The starting design is an antibody Fv that sits on a bacterial DUF1905 domain-containing protein, meeting it through the three CDR loops of the heavy chain. Nothing here has been made or assayed: all structures and binding effects are computed predictions.

Target: MSQIGVNFKPGDKVIWWKRIPGGDYVYPVAAVVIALTAKRIKIQGDDDGEIVIRFVPPESLQKRESI

Starting design: VH: EVQLVESGGGLVQPGGSLRLSCAASGFTFSFSAMSWVRQAPGKGLEWVANIKYFSGTTYYLDSLKGRFTISRDNAKNSLYLQMNSLRAEDTAVYYCARVRFRSRGGLAPWGQGTLVTVSS VL: DIQMTQSPSSLSASVGDRVTITCRASQGISKYLAWYQQKPGKAPKLLLYAADKLQSGVPSRFSGSGSGTDFTLTISSLQPEDFATYYCQQYKSNIRTFGQGTKVEIK

Predicted starting complex, target first:
């Protein structure tokens, strides 16, 4: 869950709340911010043990300290 | 490589207690839901309990509520099953397994299992 | 609780045969069903999920179908390594249930 006024930067540890297509639920993916773009944030995440790179909306991310 | 290794099984008398552990590696443990499944010798699979990611909600087979407790220690990448008031019918191999969100809840992988024998 | 009934409880077949195992849920579970294979002395292995989706690394001779209450696992051409017991599991409910299992023996 994004916080109001939160700015992301490369290196930030985040939770990516990933929505499954066709489903009505989300699940957490441990991720790190790689880069920012105009509308999206490039992340690298551990999606069920698969390392993925995705460009996601900022509102799908939540900063984490350590988990 | 994702690995799950159960331990803590052994011989215990009826009425006794035992704590099983499952050591996880190769994935971000705190982000996964986890499951315990058991199999009595020569019998089929029986689901025991699930725990959601983080310090999440727990769910149990109704007949085991109050006697068995699933828990996790995310700092130690470990899943636990505390078994109290053990009975002969609890004799089984106990498996831990990861709940796969990408498979909408399928269990993969499974550990090798640890045997619990409840006998006088 | 949602009861899962598998049939048959056991079967014998020859290499190359088409094998069909069924699983029936006592109430609708949409496509929230998984199939597992278990060989003697080994942990179960996920074969299919969401009723009809193949788990990574599973040979394409395995397939699944069904939705709601009636589900089928098919092995299109049985191989010697497919000697095993097969279980379905529903996960529509937070209280999960397995079928009783189907033992497949190779003649």
């Amino acid at each position: 869950m994004s916080q109001i006024g939160v700015n992301f930067k490369p290196g930030d540890k985040v939770i990516w709340w990933k929505r499954i297509p066709g489903g009505d639920y989300v699940y957490p993916v441990a991720a790190v911010v790689i880069a920012l773009t105009a509308k999206r944030i490039k992340i690298q995440g551990d999606d069920d043990g698969e390392i993925v790179i995705r460009f996601v909306p900022p509102e799908s991310l939540q900063k984490r300290e350590s988990i | 490589e994702v690995q799950l290794v159960e331990s803590g099984g052994g011989l215990v008398q009826p009425g006794g207690s035992l704590r099983l552990s499952c050591a996880a590696s190769g994935f971000t443990f705190s982000f996964s839901a986890m499951s315990w499944v058991r199999q009595a010798p020569g019998k089929g699979l029986e689901w025991v309990a699930n725990i959601k990611y983080f310090s999440g909600t727990t769910y149990y087979l109704d007949s085991l509520k109050g006697r068995f407790t699933i828990s996790r220690d995310n700092a130690k990448n470990s899943l636990y099953l505390q078994m109290n008031s053990l009975r002969a019918e609890d004799t089984a191999v106990y498996y831990c397994a990861r709940v796969r969100f990408r498979s909408r809840g399928g269990l993969a992988p499974w550990g090798q299992g640890t045997l619990v024998t409840v006998s006088s | 609780d949602i009861q899962m009934t598998q049939s048959p409880s056991s079967l014998s077949a020859s290499v190359g045969d088409r094998v069909t195992i069924t699983c029936r849920a006592s109430q609708g579970i949409s496509k929230y069903l998984a199939w597992y294979q278990q060989k003697p002395g080994k942990a179960p292995k996920l074969l299919l999920y969401a009723a009809d989706k193949l788990q990574s690394g599973v040979p394409s001779r395995f397939s699944g179908s069904g939705s709601g209450t009636d589900f089928t696992l098919t092995i299109s051409s049985l191989q010697p390594e497919d000697f095993a017991t097969y279980y379905c599991q529903q996960y529509k409910s937070n209280i999960r249930t397995f079928g009783q299992g189907t033992k497949v023996e190779i003649k």

Binder residues carry H: for the heavy chain or L: for the light chain, and target residues have no prefix. Numbering runs sequentially along each chain and follows no antibody scheme.

One part of the starting interface is hydrophobic. H:F31 in CDR-H1 lies against target I15, P28, V29, A30 and I67, while H:Y53 and H:F54 in CDR-H2 cover W17 and P28. The other part is charged: H:R98, H:R100 and H:R102 in CDR-H3 face the acidic stretch of D47, D48 and E50. Alongside these, H:F101 rests on Y27 and H:T28 hydrogen-bonds to D46. Each round mutates the baseline, meaning the best design so far.

Round 1 tries H:V99H, and in the prediction this variant looks like a far worse binder than the baseline. The CDR-H3 valine only grazes D48, and the variant cannot be placed reliably on the target. So slight a contact hardly explains the loss. Perhaps the larger, more polar histidine disturbs the loop that presents the flanking arginines.

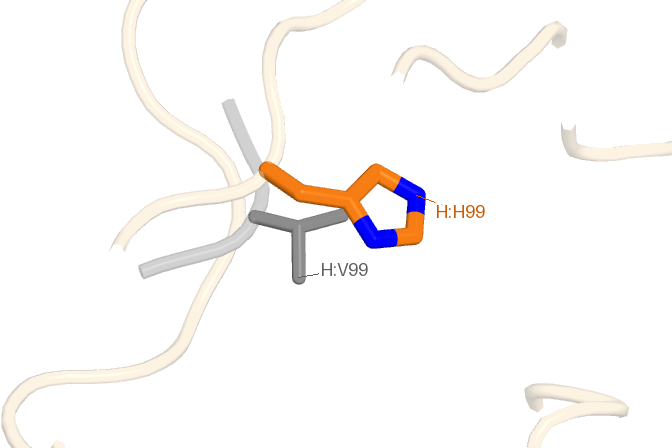
H:V99H, with the old side chain gray and the new one orange; target residues, blue in the close-ups, are too distant to appear here. In every panel, a dashed line is a polar contact in that particular model; the description keeps to bonds found in a majority of the models.

In round 2, introducing H:F54W sharply lowers predicted affinity. The phenylalanine sits against W17, P28 and I67, and the tryptophan variant has no dependable binding geometry. Both side chains are aromatic, so the likely difficulty is fitting the larger ring system onto this patch.

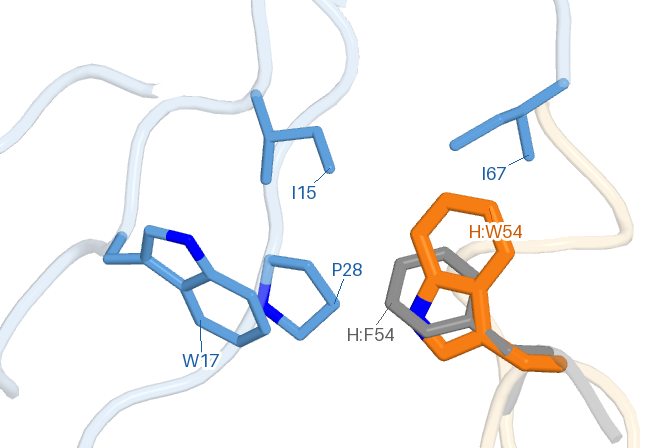
H:F54W laid onto the earlier design's pose, beside target I15, W17, P28 and I67.

When round 3 puts H:F31M into the binder, modelled affinity falls. The original ring spans the hydrophobic surface from I15 and P28 to A30 and I67, whereas the placement of the variant is uncertain. Methionine is also nonpolar, but its flexible chain is probably a poor substitute for a broad, rigid face.

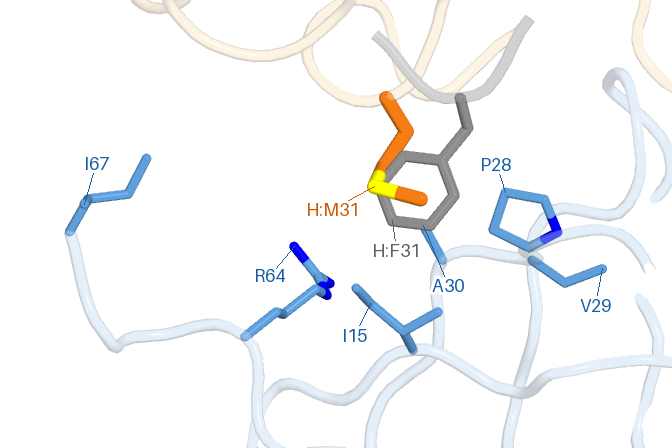
H:F31M among target I15, P28, V29, A30, R64 and I67.

The H:R100W variant of round 4 is predicted to bind worse than the baseline. The arginine lies against D48 and forms a salt bridge with it. No trustworthy pose emerges with tryptophan, which is bulky and has no positive charge to offer the aspartate. The missing charge is a plausible cause.

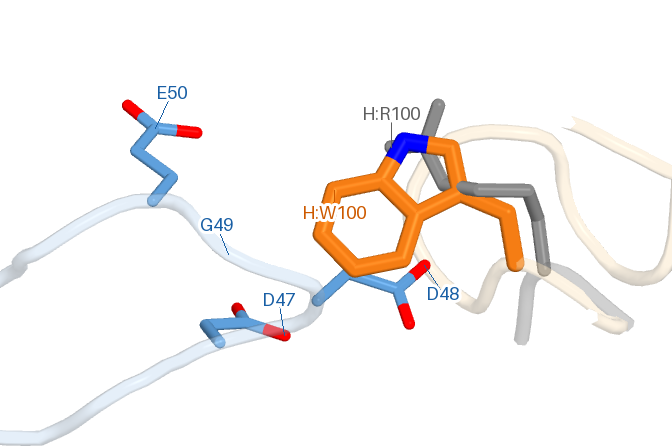
H:R100W overlaid on the earlier design's pose, with target D47, D48, G49 and E50.

Introducing H:T28L in round 5 raises predicted affinity, and this variant becomes the baseline. The CDR-H1 threonine touches A30 and hydrogen-bonds to D46 through both backbone and side chain. Leucine gives these up and simply packs against D46. Elsewhere, H:F54 reaches I15 and H:R98 gains a salt bridge with D48. The benefit may therefore come from a small resettling that helps both parts of the interface and outweighs the lost hydrogen bonds.

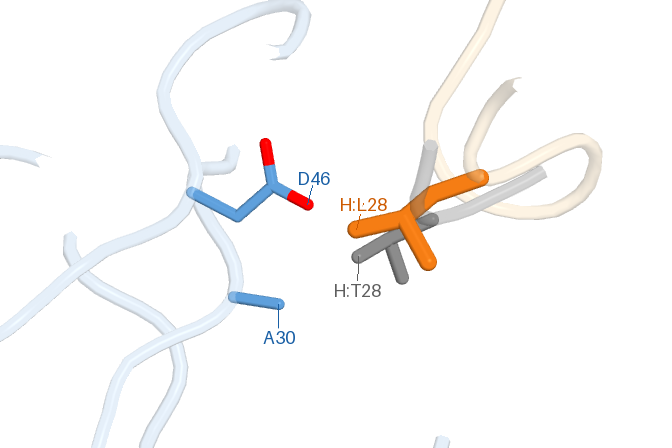
H:T28L next to target A30 and D46.

With H:R100E in round 6, computed affinity falls steeply. The baseline's salt bridge to D48 cannot survive the charge reversal, and the model finds no convincing way to dock the variant. A glutamate would be expected to repel this acidic stretch. Taken with the tryptophan result, this suggests that the position needs its positive charge.

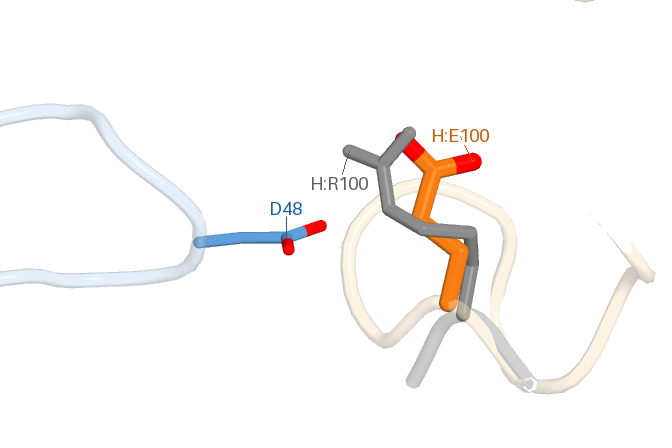
H:R100E placed on the earlier design's pose, with target D48.

Round 7 returns to H:F31M, now alongside H:L28, and the variant looks like a far worse binder in the model. The baseline phenylalanine still covers the same hydrophobic surface, and the methionine variant again has no settled placement. The nearby leucine evidently does not make the ring dispensable.

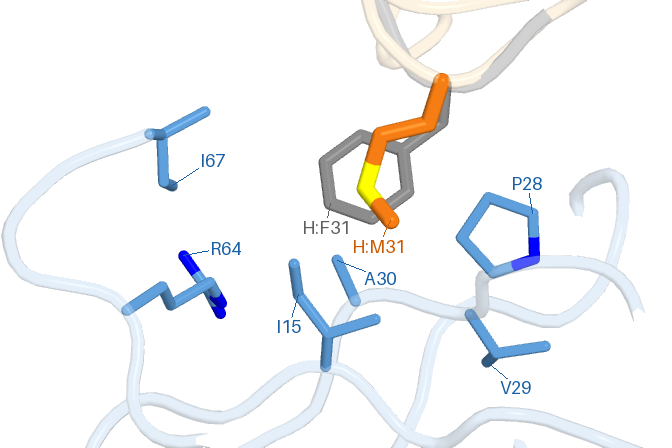
H:F31M with target I15, P28, V29, A30, R64 and I67 around it.

In round 8, introducing H:F31W greatly lowers expected affinity. Phenylalanine fits against I15, P28, V29, A30 and I67, but the tryptophan complex is too uncertain for contacts to be read. Being aromatic is apparently not enough, and the indole may be too large for the space.

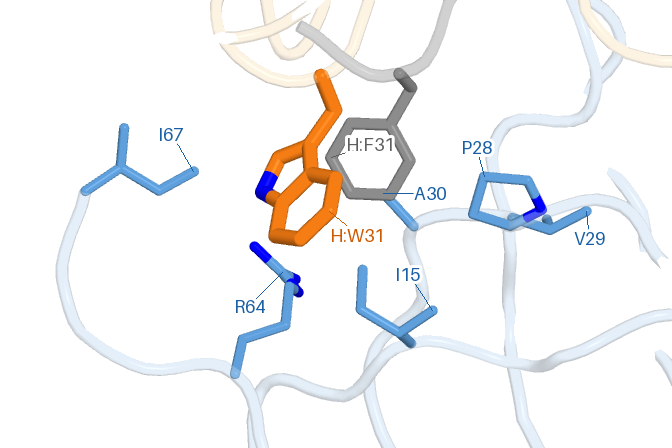
H:F31W beside target I15, P28, V29, A30, R64 and I67.

When H:F31D goes into the binder in round 9, predicted affinity drops a long way. No reliable bound arrangement is found. Aspartate removes the ring and would put a charge, which is costly to strip of water, against a nonpolar surface. The methionine, tryptophan and aspartate results together suggest a site that selects for both hydrophobicity and shape.

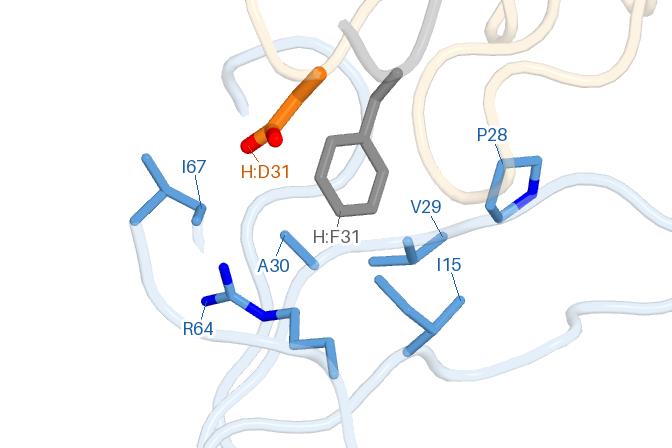
H:F31D and target residues I15, P28, V29, A30, R64 and I67.

Round 10 tries H:G105F, which is modelled as a better binder than the baseline and is carried forward. The CDR-H3 glycine makes no lasting contact with the target, while the phenylalanine packs against Y25 in a target loop. The gain probably comes from burying additional aromatic surface beyond the original contact area.

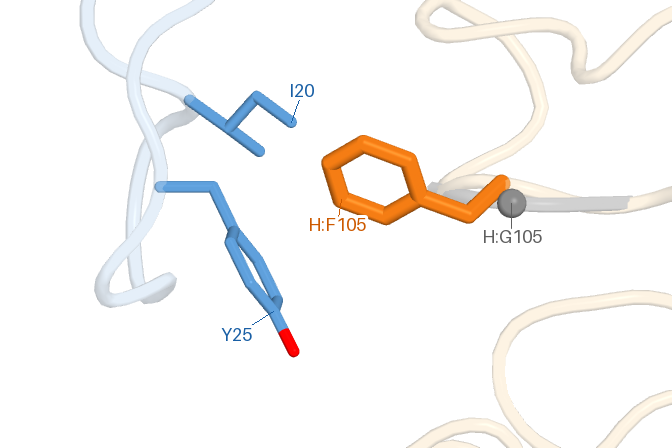
H:G105F near target I20 and Y25.

Introducing L:Y91I in round 11 raises computed affinity, so it joins H:T28L and H:G105F in the baseline. Neither tyrosine nor isoleucine at this CDR-L3 position touches the target consistently. The changes appear in CDR-H3, where H:R100 now packs against D48 and H:R102 gains a salt bridge with D47, although it also comes close to the like-charged K18. An indirect effect seems likely, with the smaller light-chain residue letting the heavy-chain loop sit differently.

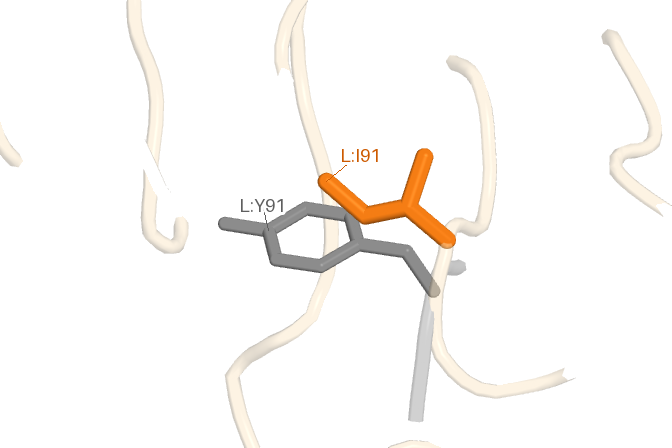
L:Y91I, with no target residue near enough to be drawn.

With H:F54A in round 12, modelled affinity falls heavily. The baseline ring lies on I15, W17 and P28, and the alanine variant yields no credible pose. A methyl group presumably leaves most of that surface uncovered. Since tryptophan also fares badly, the position seems to tolerate neither much more nor much less bulk.

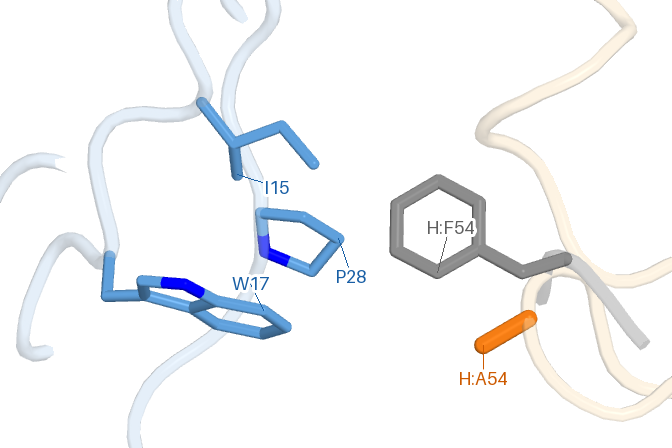
H:F54A with target I15, W17 and P28.

The H:L28F variant of round 13 looks like a worse binder than the baseline in the prediction. Leucine rests on D46, and phenylalanine keeps that contact while adding A30, so the contacts alone do not account for the decline. Of threonine, leucine and phenylalanine, the medium-sized aliphatic side chain may simply allow the best seating. H:L28 stays.

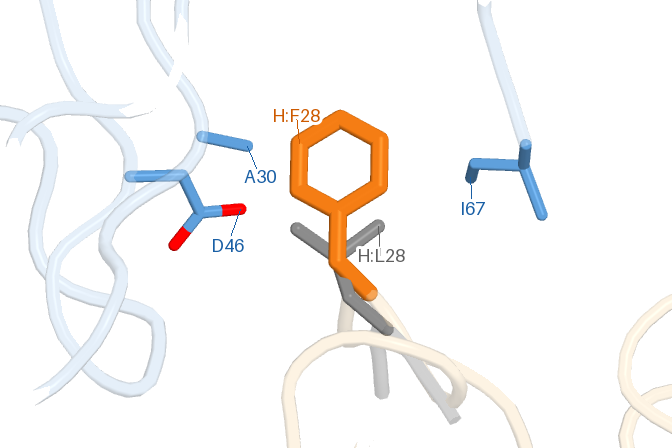
H:L28F beside target A30, D46 and I67.

When round 14 puts L:Y32K and L:I95L into the binder together, predicted affinity roughly holds, and neither is kept. In CDR-L1, the tyrosine's hydrogen bond and packing with D24 give way to a lysine salt bridge with the same residue. Position L:95 in CDR-L3 has no stable target contact before or after, and H:R104 picks up I20. This could be an even trade at D24, but the effects of the two mutations cannot be separated.

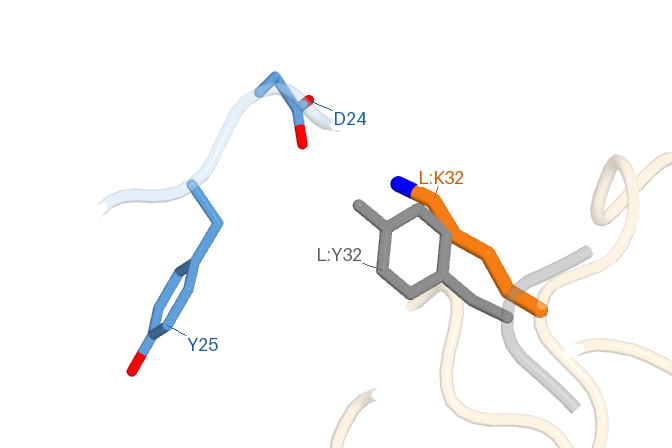
L:Y32K near target D24 and Y25.

Round 15 pairs H:F54L with L:Y32F, giving a variant predicted to bind far worse than the baseline. Where H:F54 packs against I15, W17 and P28, leucine only brushes I15, W17 and I67. L:F32 lacks the tyrosine hydroxyl and no longer holds D24. CDR-H3 also shifts: H:R102 loses Y27 and its hydrogen bond to the D47 backbone, while it and H:R100 gain hydrogen bonds with D48. Poorer hydrophobic packing would agree with the other H:54 variants, though either mutation could contribute.

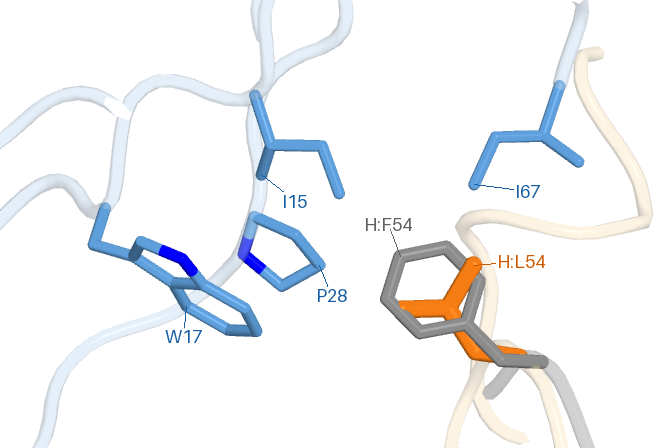
H:F54L among target I15, W17, P28 and I67.

In round 16, introducing H:R102T and L:K92Y lowers expected affinity. The arginine packs against Y27 and D47, hydrogen-bonds to the D47 backbone and forms salt bridges with D47 and E50. The short, neutral threonine instead touches and hydrogen-bonds to D48. Neither residue at L:92 engages the target steadily. H:R104 and H:F105 gain contact with I20, but the hydrogen bonds from the H:F101 backbone to Y25 and from L:Y32 to D24 disappear. Losing the salt bridges plausibly costs more than is saved by removing a like charge near K18, although the pair does not isolate this.

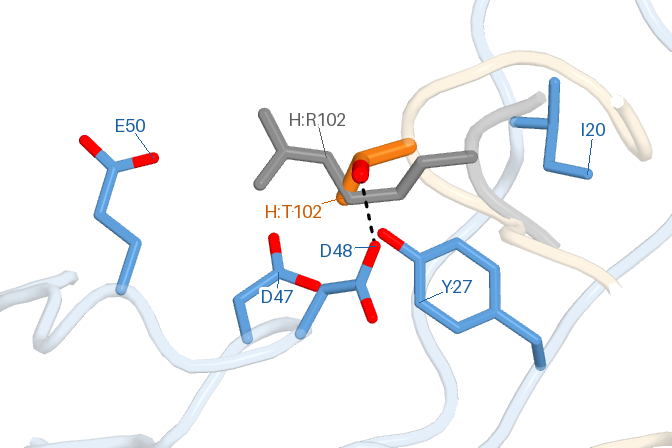
H:R102T with target I20, Y27, D47, D48 and E50.

When H:A33T and L:Y32K go in together in round 17, computed affinity rises, and both are kept. Position H:33 in CDR-H1 has no persistent target contact as alanine or threonine. L:K32 gives up the tyrosine's hold on D24, this time without forming a salt bridge. H:R104 gains I20, H:R102 is no longer close to K18, and H:R100 loses its packing on D48 while keeping the salt bridge. Relief of repulsion may help, but the contacts give no clear explanation: the I20 contact also appears in rounds 14 and 16 without a gain. Neither mutation can be credited alone.

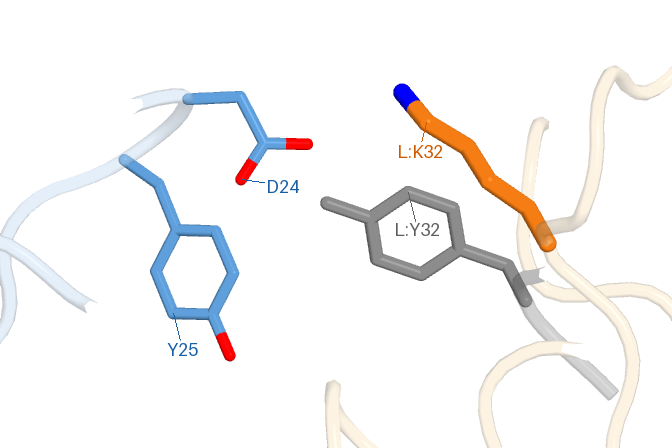
L:Y32K shown with target D24 and Y25.

The round 17 design is the best overall. It carries H:T28L, H:A33T, H:G105F, L:Y32K and L:Y91I, is predicted to bind far better than the start, and has a confidently modelled interface.

Final design: VH: EVQLVESGGGLVQPGGSLRLSCAASGFLFSFSTMSWVRQAPGKGLEWVANIKYFSGTTYYLDSLKGRFTISRDNAKNSLYLQMNSLRAEDTAVYYCARVRFRSRFGLAPWGQGTLVTVSS VL: DIQMTQSPSSLSASVGDRVTITCRASQGISKKLAWYQQKPGKAPKLLLYAADKLQSGVPSRFSGSGSGTDFTLTISSLQPEDFATYYCQQIKSNIRTFGQGTKVEIK

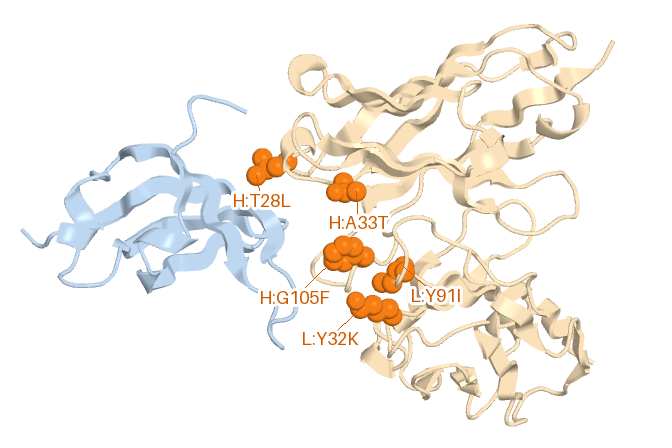
The whole final complex, with the target pale blue, the binder pale orange and the side chains that differ from the start as orange spheres.

For this target, the predictions favor closely fitted aromatic rings on the hydrophobic surface and positive charge at the acidic stretch. Phenylalanine is preferred at H:31 and H:54, which together with H:Y53 cover I15, W17, P28, V29, A30 and I67. Arginines at H:98 and H:100 pair with D48, and H:R102 engages D47 and E50. Among these arginines the evidence is firmest for H:100, since H:102 is changed only in a pair and H:98 is never varied.

Around that core, the predictions favor leucine at H:28 against D46 and phenylalanine at H:105 against Y25. H:F101 on Y27 and H:R104 on I20, P21 and Y25 complete the interface, though neither is probed by mutation. Positions without steady target contact also matter: isoleucine is favored at L:91, and H:T33 and L:K32 are favored as a combination. The changes to avoid, as modelled, are replacing either core phenylalanine with something larger, smaller or more flexible, putting an acid at H:31, removing or reversing positive charge opposite the acidic stretch, and placing histidine at H:99 or phenylalanine at H:28.